# Mutating a minibinder against a phage-related protein

The target is a phage-related protein from bacteria, possibly one domain of a longer chain. Its binding site spans a strand near the N-terminus, the helices that follow, and a C-terminal helix.

Target sequence: MRNTRRISWIKAAQKDFRKFPSEAQDIVLDALTIAAEGAKSSLAKPFKGAGSGVFEIALPFKGDAYRTIYAVQLGEAIWVIHAFQKKSKIGIKTPRQEVELIKRRLKQLREALS

Starting minibinder, 76 residues: MIRESAAAEGYTEAEFDEAVELALRIDRHEARRAGRPPDSRVRVYAPSDILAGPLVARVEVADDDGNVVELVVIDL

Predicted starting complex, target first:
């Protein structure tokens, strides 16, 4: 039927994602469906420091910056790990607190899936 | 049936409804990209009805601890 991976969500990431404006949510979901097909959206880039197969969707929307972190190669699905709004006046890098949260969730998810 | 299973996995009614809504939105995006009609509804199987449905929608939801709930949804 479909030749796409399932898009799976950490519950807290889903809750944070739903705080995005509705239009921003749709843009991110489209990028995630591209990832599920085995491709990469133009909004996505590798996320460094969390192991291979982790990506960040960087979406500027109406003056704000929205970030969605997903992982491929975790079983048969892609996994949405974290979603957050980044203040536009802070540099382009993901804050350390968000990086540490992403790493912790990836560790927990890998343990749950094994 | 699936709602009761989600409650056993620690999902609130609101969290279940949100996961279902999200799954339906994802299907619309995938259907558009594939050039197929969207599945218009989430479908629920009782375990005894697994053999009856040709259409399956799956919802995968993980909680804050990284636990995964896979909700198998097929046409009733």
């Amino acid at each position: 039927m479909r030749n796409t991976r399932r898009i799976s969500w950490i519950k807290a990431a889903q809750k944070d994602f739903r705080k995005f404006p509705s239009e921003a949510q749709d843009i991110v979901l489209d990028a995630l469906t591209i990832a599920a097909e085995g491709a990469k959206s133009s909004l996505a880039k590798p996320f460094k420091g969390a192991g291979s197969g982790v990506f960040e969707i960087a979406l500027p929307f109406k003056g704000d910056a929205y970030r969605t972190i997903y992982a491929v190669q975790l079983g048969e699905a892609i996994w949405v790990i974290h979603a957050f709004q980044k203040k536009s006046k802070i540099g382009i890098k993901t804050p350390r607190q968000e990086v540490e949260l992403i790493k912790r969730r990836l560790k927990q998810l890998r343990e749950a899936l094994s | 049936m699936i709602r009761e299973s989600a409650a056993a996995e620690g999902y609130t009614e609101a969290e279940f409804d949100e996961a279902v809504e999200l799954a339906l939105r994802i299907d619309r995006h995938e259907a558009r990209r594939a050039g197929r009609p969207p599945d218009s509804r989430v479908r629920v199987y009782a375990p005894s009805d697994i053999l009856a449905g040709p259409l399956v929608a799956r919802v995968e939801v993980a909680d804050d601890d990284g636990n995964v709930v896979e909700l198998v949804v097929i046409d009733l």

All structures and outcomes here come from computer prediction, with no assay behind them. Each design is compared with the parent sequence, meaning the best one so far. Target residues are marked as such, and all others belong to the binder.

## Helix 1 and its flanking loops

Problem 1. In helix 1, D27 grazes target R2. Classify the effect of D27→E on binding as increased, decreased or unchanged.

Solution. Predicted unchanged, so the parent sequence stays. E27 finds no lasting partner, suggesting that a longer acid adds little here.

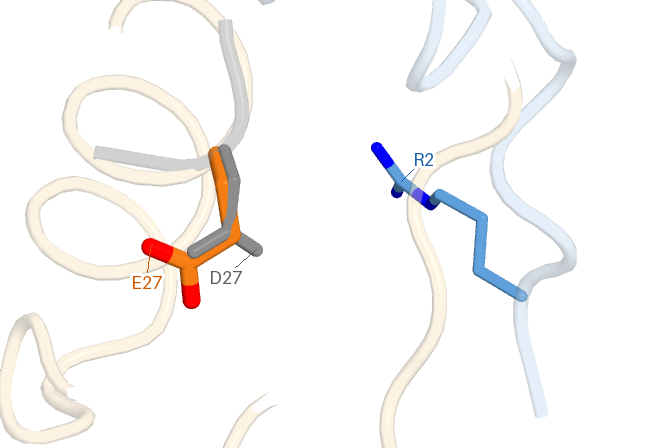
D27→E near target R2, with the old side chain gray, the new one orange and target residues blue. Throughout, dashed lines are the polar contacts of just the one model drawn; the text follows the consensus of the predictions, so the two can differ.

Problem 2. E18 in helix 1 rests against target R18, while E60 and D63 in strand 2 have no stable contacts. Is the binder improved by E18→Q/E60→D/D63→M?

Solution. It appears not; predicted binding hardly changes, and the mutations are dropped. Q18 still meets target R18, so that contact apparently needs no negative charge.

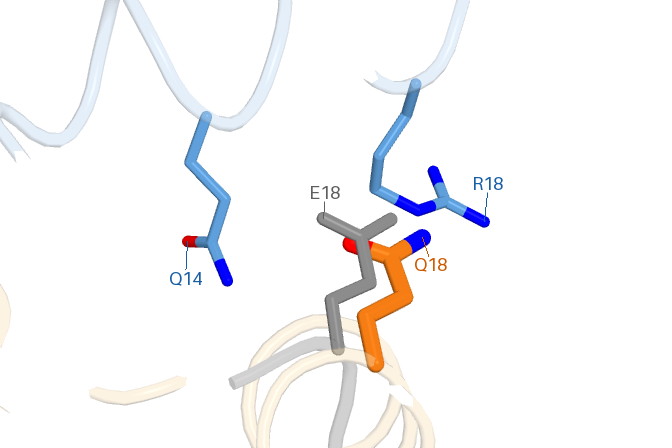
E18→Q with target Q14 and R18.

Problem 3. Loop residue R36 sits near the like charge of target R2. Neither E9, in a loop, nor D17, in helix 1, engages the target. Would E9→P/D17→E/R36→L hurt binding?

Solution. Yes, it is predicted to hurt, and the parent sequence stands. The binder cannot be placed reliably, so contacts cannot show which mutation is responsible.

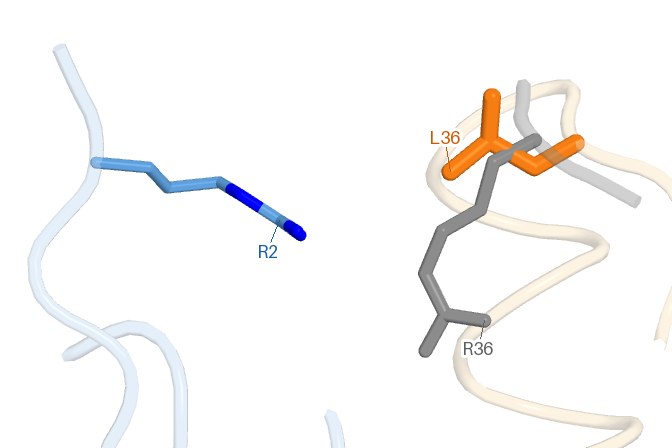
R36→L with target R2.

Problem 4. R36, close to target R2, now changes alone. Does R36→S improve binding?

Solution. No, the prediction is roughly neutral, and R36 stays. S36 brushes target R2, while E30 leans on that arginine and N67 hydrogen-bonds to its backbone. Any repulsion between the two arginines probably costs little.

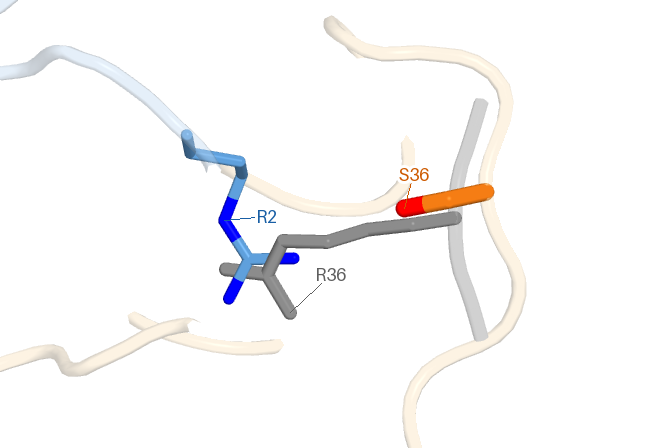
R36→S with target R2.

## Strands 2 and 3

Problem 5. G66 in strand 3 makes no regular contact with the target. Does the G66→W variant hold on more tightly?

Solution. Seemingly not; its modelled grip stays similar, and G66 remains. W66 also lacks a partner, and E15 loses its packing against target K11. A large ring presumably needs a surface to cover before it can help.

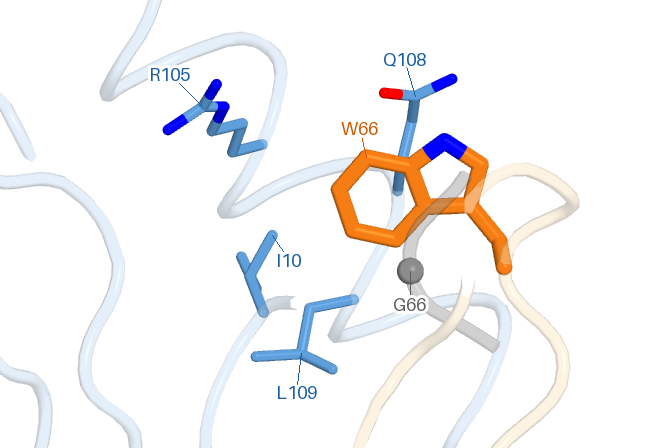
G66→W with target I10, R105, Q108 and L109.

Problem 6. P54 in strand 2 has no consistent target partner. Is P54→Y an upgrade?

Solution. Yes, a predicted upgrade, which becomes the parent sequence. Y54 lies against target A112 in the C-terminal helix. I74 also reaches target L109, and Y11 meets target K11. The ring probably covers exposed nonpolar surface, and replacing proline may suit the strand backbone.

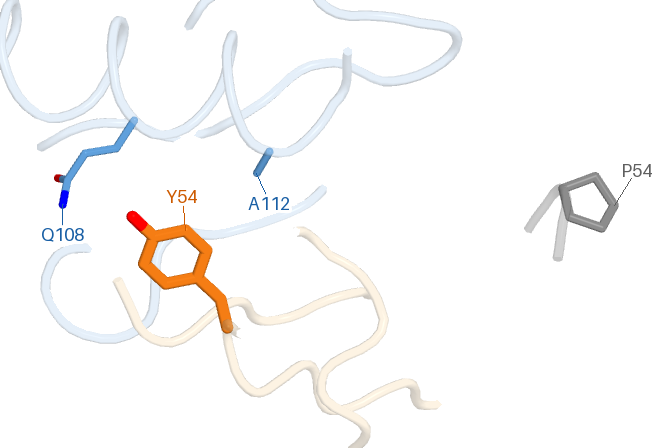
P54→Y with target Q108 and A112, the old binder overlaid on the new pose.

## The binder's N-terminal region

Problem 7. E15 in helix 1 lies against target K11 and forms salt bridges with target K11 and K15. Classify binding after E15→N as increased, decreased or unchanged.

Solution. Decreased in the prediction, so E15 stays. N15 only skims target K11. The shorter, neutral side chain cannot form either salt bridge, which is a likely cause, although contacts also shift elsewhere.

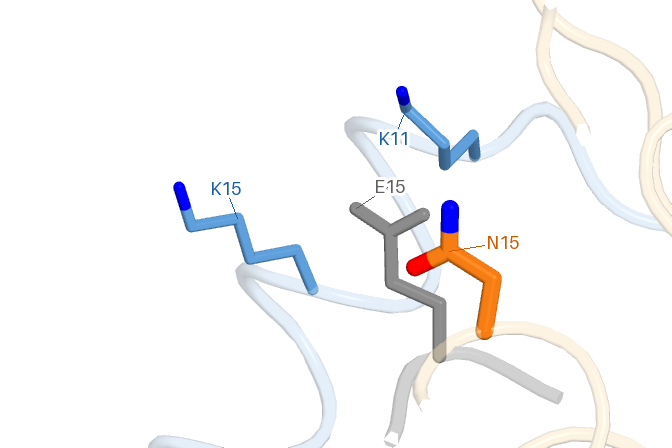
E15→N with target K11 and K15.

Problem 8. Loop residue A8 does not engage the target. Is the binder improved by A8→P?

Solution. It appears so in the model, and P8 joins the parent sequence. Proline makes no lasting contact itself, but the backbone of nearby G10 gains a hydrogen bond to target K11, while D27 and N67 lose contacts with target R2. A stiffer loop may position that backbone better.

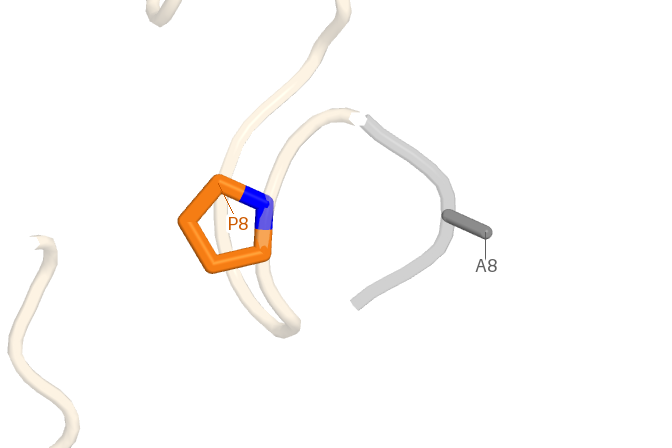
A8→P, with the old binder overlaid on the new pose and no target residue near enough to show.

## Strand 3 and the target's N-terminal strand

Problem 9. L71 in strand 3 lightly touches target I7, S8 and W9. Would L71→Y hurt how the binder sticks?

Solution. No, it is actually predicted to help, and Y71 is kept. It settles against target I7, while V73 gains contact with target W9, L22 with target F17, and R33 with target T33. The larger ring may fill this space better, outweighing losses that include the salt bridge from E30 to target R2.

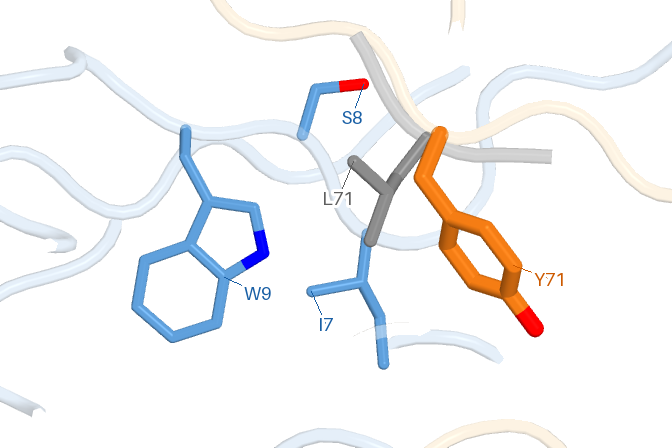
L71→Y with target I7, S8 and W9.

## Along helix 1 and into the next loop

Problem 10. R32 in helix 1 forms a salt bridge with target D30. Does R32→A improve binding?

Solution. No, it makes predicted binding worse, and the parent sequence stands. A32 has no lasting contact, so the missing charge pair is the likely cost.

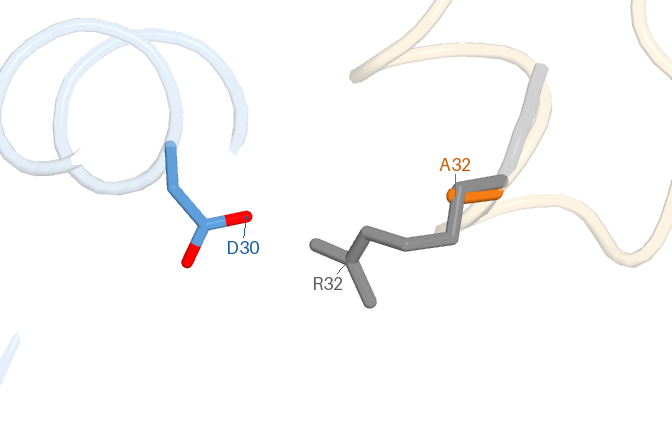
R32→A with target D30.

Problem 11. A19 in helix 1 grazes target Q14, R32 pairs with target D30, and loop residue V42 has no partner. Does the A19→L/R32→A/V42→P variant hold on more tightly?

Solution. Seemingly yes, by prediction, and all three are carried forward. L19 still only grazes target Q14, and neither A32 nor P42 engages the target. Y71 gains contact with target S8, but E15 loses its salt bridge to target K11, and L22 its contact with target F17. Since R32→A alone hurts, A19→L, V42→P or both presumably more than compensate. The contacts do not explain how.

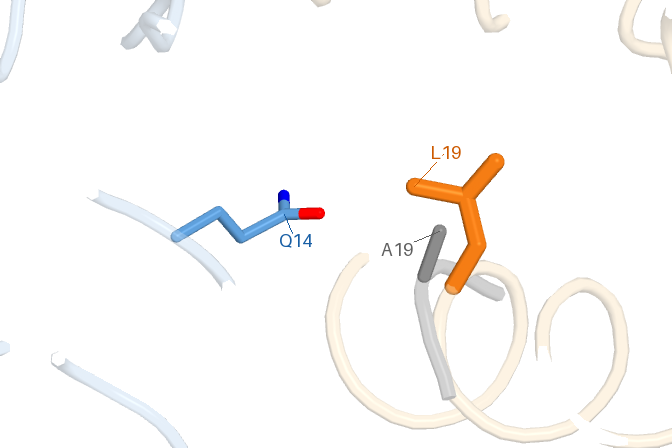
A19→L with target Q14.

Problem 12. R36 lies near target R2, and L51 in strand 1 brushes target A112 and L113. Is R36→F/L51→V an upgrade?

Solution. No, a large predicted downgrade, which is discarded. F36 rests on target R2, and V51 skims only target A112. Y71 loses its contacts with target I7 and S8, despite new salt bridges from E70 and D75 to target R6 and K11, respectively. Looser packing along the strand may matter, but neither mutation can be singled out.

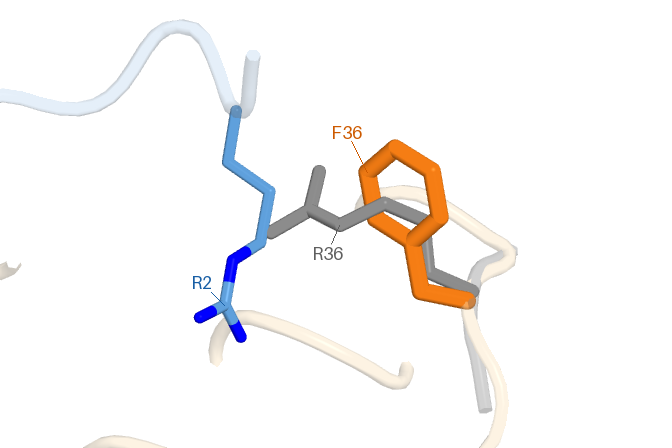
R36→F with target R2.

Problem 13. H29 in helix 1 hydrogen-bonds to target D26 and nestles among target D26, L29 and D30. Classify binding after H29→N as increased, decreased or unchanged.

Solution. Decreased, as computed, so H29 stays. N29 trades those contacts for a hydrogen bond to target T33. Histidine probably suits this helical surface by offering both a polar group and a flat ring, which the smaller amide cannot match.

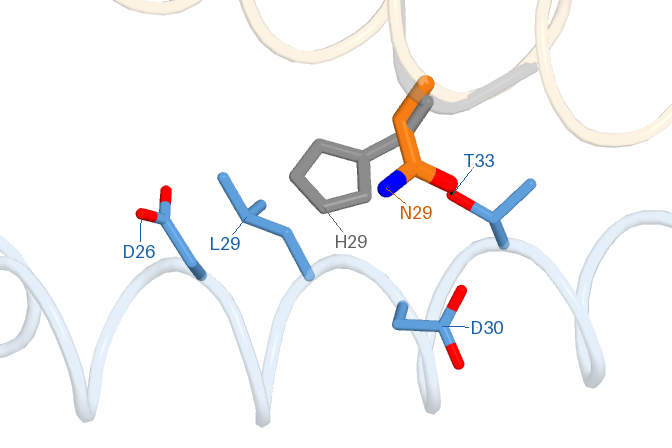
H29→N with target D26, L29, D30 and T33.

## The binder's C-terminus

Problem 14. The terminal residue L76 sits against target I10, R105 and Q108. Is the binder improved by L76→S?

Solution. It appears not; predicted binding worsens sharply, and L76 is retained. S76 holds none of those contacts and the binder shifts. Y71 loses its packing against target I7 and S8, and V72 its backbone hydrogen bond to target S8. Leucine likely anchors the end of strand 3 between the target's strand and C-terminal helix.

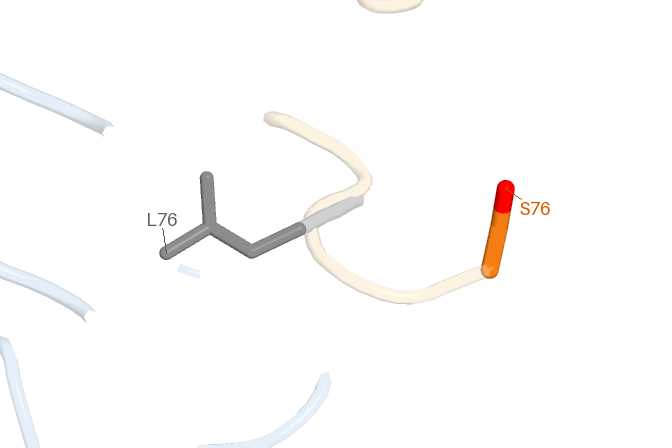
L76→S, with the old binder overlaid on the new pose and no target residue near enough to show.

## The end of helix 1 and the interface margins

Problem 15. R33 in helix 1 lies across target T33, I34 and E37, forming a salt bridge with the last, while R36 neighbours target R2. Would R33→H/R36→Y hurt binding?

Solution. Yes, it is predicted to hurt badly, and both are dropped. H33 touches the same residues and hydrogen-bonds to target D30 and E37, but the salt bridge is gone. Y36 merely brushes target R2, and V73 loses contact with target W9. The lost charge is a plausible cause. However, every design with L, F or Y at position 36 also fares worse, always alongside other mutations, so the blame is unresolved.

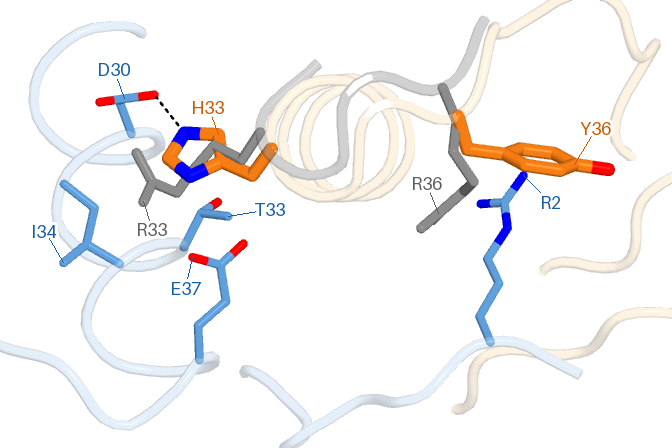
R33→H/R36→Y with target R2, D30, T33, I34 and E37.

Problem 16. V69 in strand 3 leans on target R2. Does V69→L improve binding?

Solution. No, it is roughly neutral in the model, and V69 remains. L69 makes only glancing contact with target R2, suggesting that this packing contributes little.

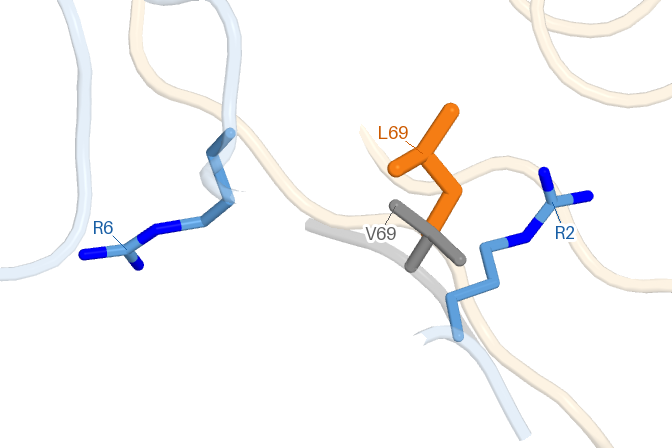
V69→L with target R2 and R6.

Problem 17. Neither loop residue D39 nor P47 in strand 1 has a lasting target partner. Does the D39→I/P47→G variant hold on more tightly?

Solution. Seemingly yes; its predicted grip tightens, and both are kept. Neither new residue engages the target. H29 adds contact with target T33 and a hydrogen bond to the backbone of target D26, and L51 settles on target A112, while I26 and Y71 lose some packing. The benefit is probably indirect and cannot be assigned to either mutation.

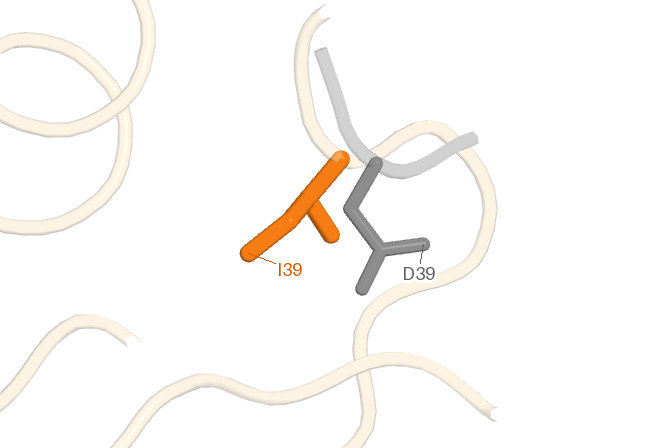
D39→I, with no target residue near enough to show.

## The whole interface

Design 17 is the best overall, with a confidently modelled interface and far better predicted binding than the start. It carries A8→P/A19→L/R32→A/D39→I/V42→P/P47→G/P54→Y/L71→Y.

Final sequence: MIRESAAPEGYTEAEFDELVELALRIDRHEAARAGRPPISRPRVYAGSDILAGYLVARVEVADDDGNVVEYVVIDL

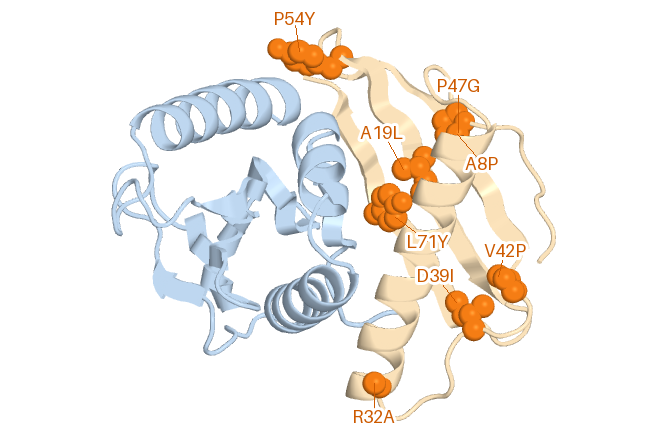
The final complex, with the target pale blue, the binder pale orange and side chains that differ from the start as orange spheres.

The predictions favor a binder that holds this target with both a strand and a helix. In strand 3, the backbones of V72 and I74 pair with the target backbone around its W9. Nearby, they favor tyrosine at 71 against the target's strand, tyrosine at 54 against target Q108 and A112, and a nonpolar anchor such as leucine at 76.

Along helix 1, the favored pattern includes histidine at 29 against target D26 and L29, and probably arginine at 33 for target E37. L22 covers target W9 and L29, while E21, R25 and E30 pair with target R18, D26 and R2, respectively, though these positions are never varied. Proline at loop position 8 appears to help indirectly.

The predictions argue against serine at 76, asparagine at 15 or 29, and removing R32 without compensating mutations. Less certainly, they also disfavor bulky nonpolar or aromatic side chains at 36.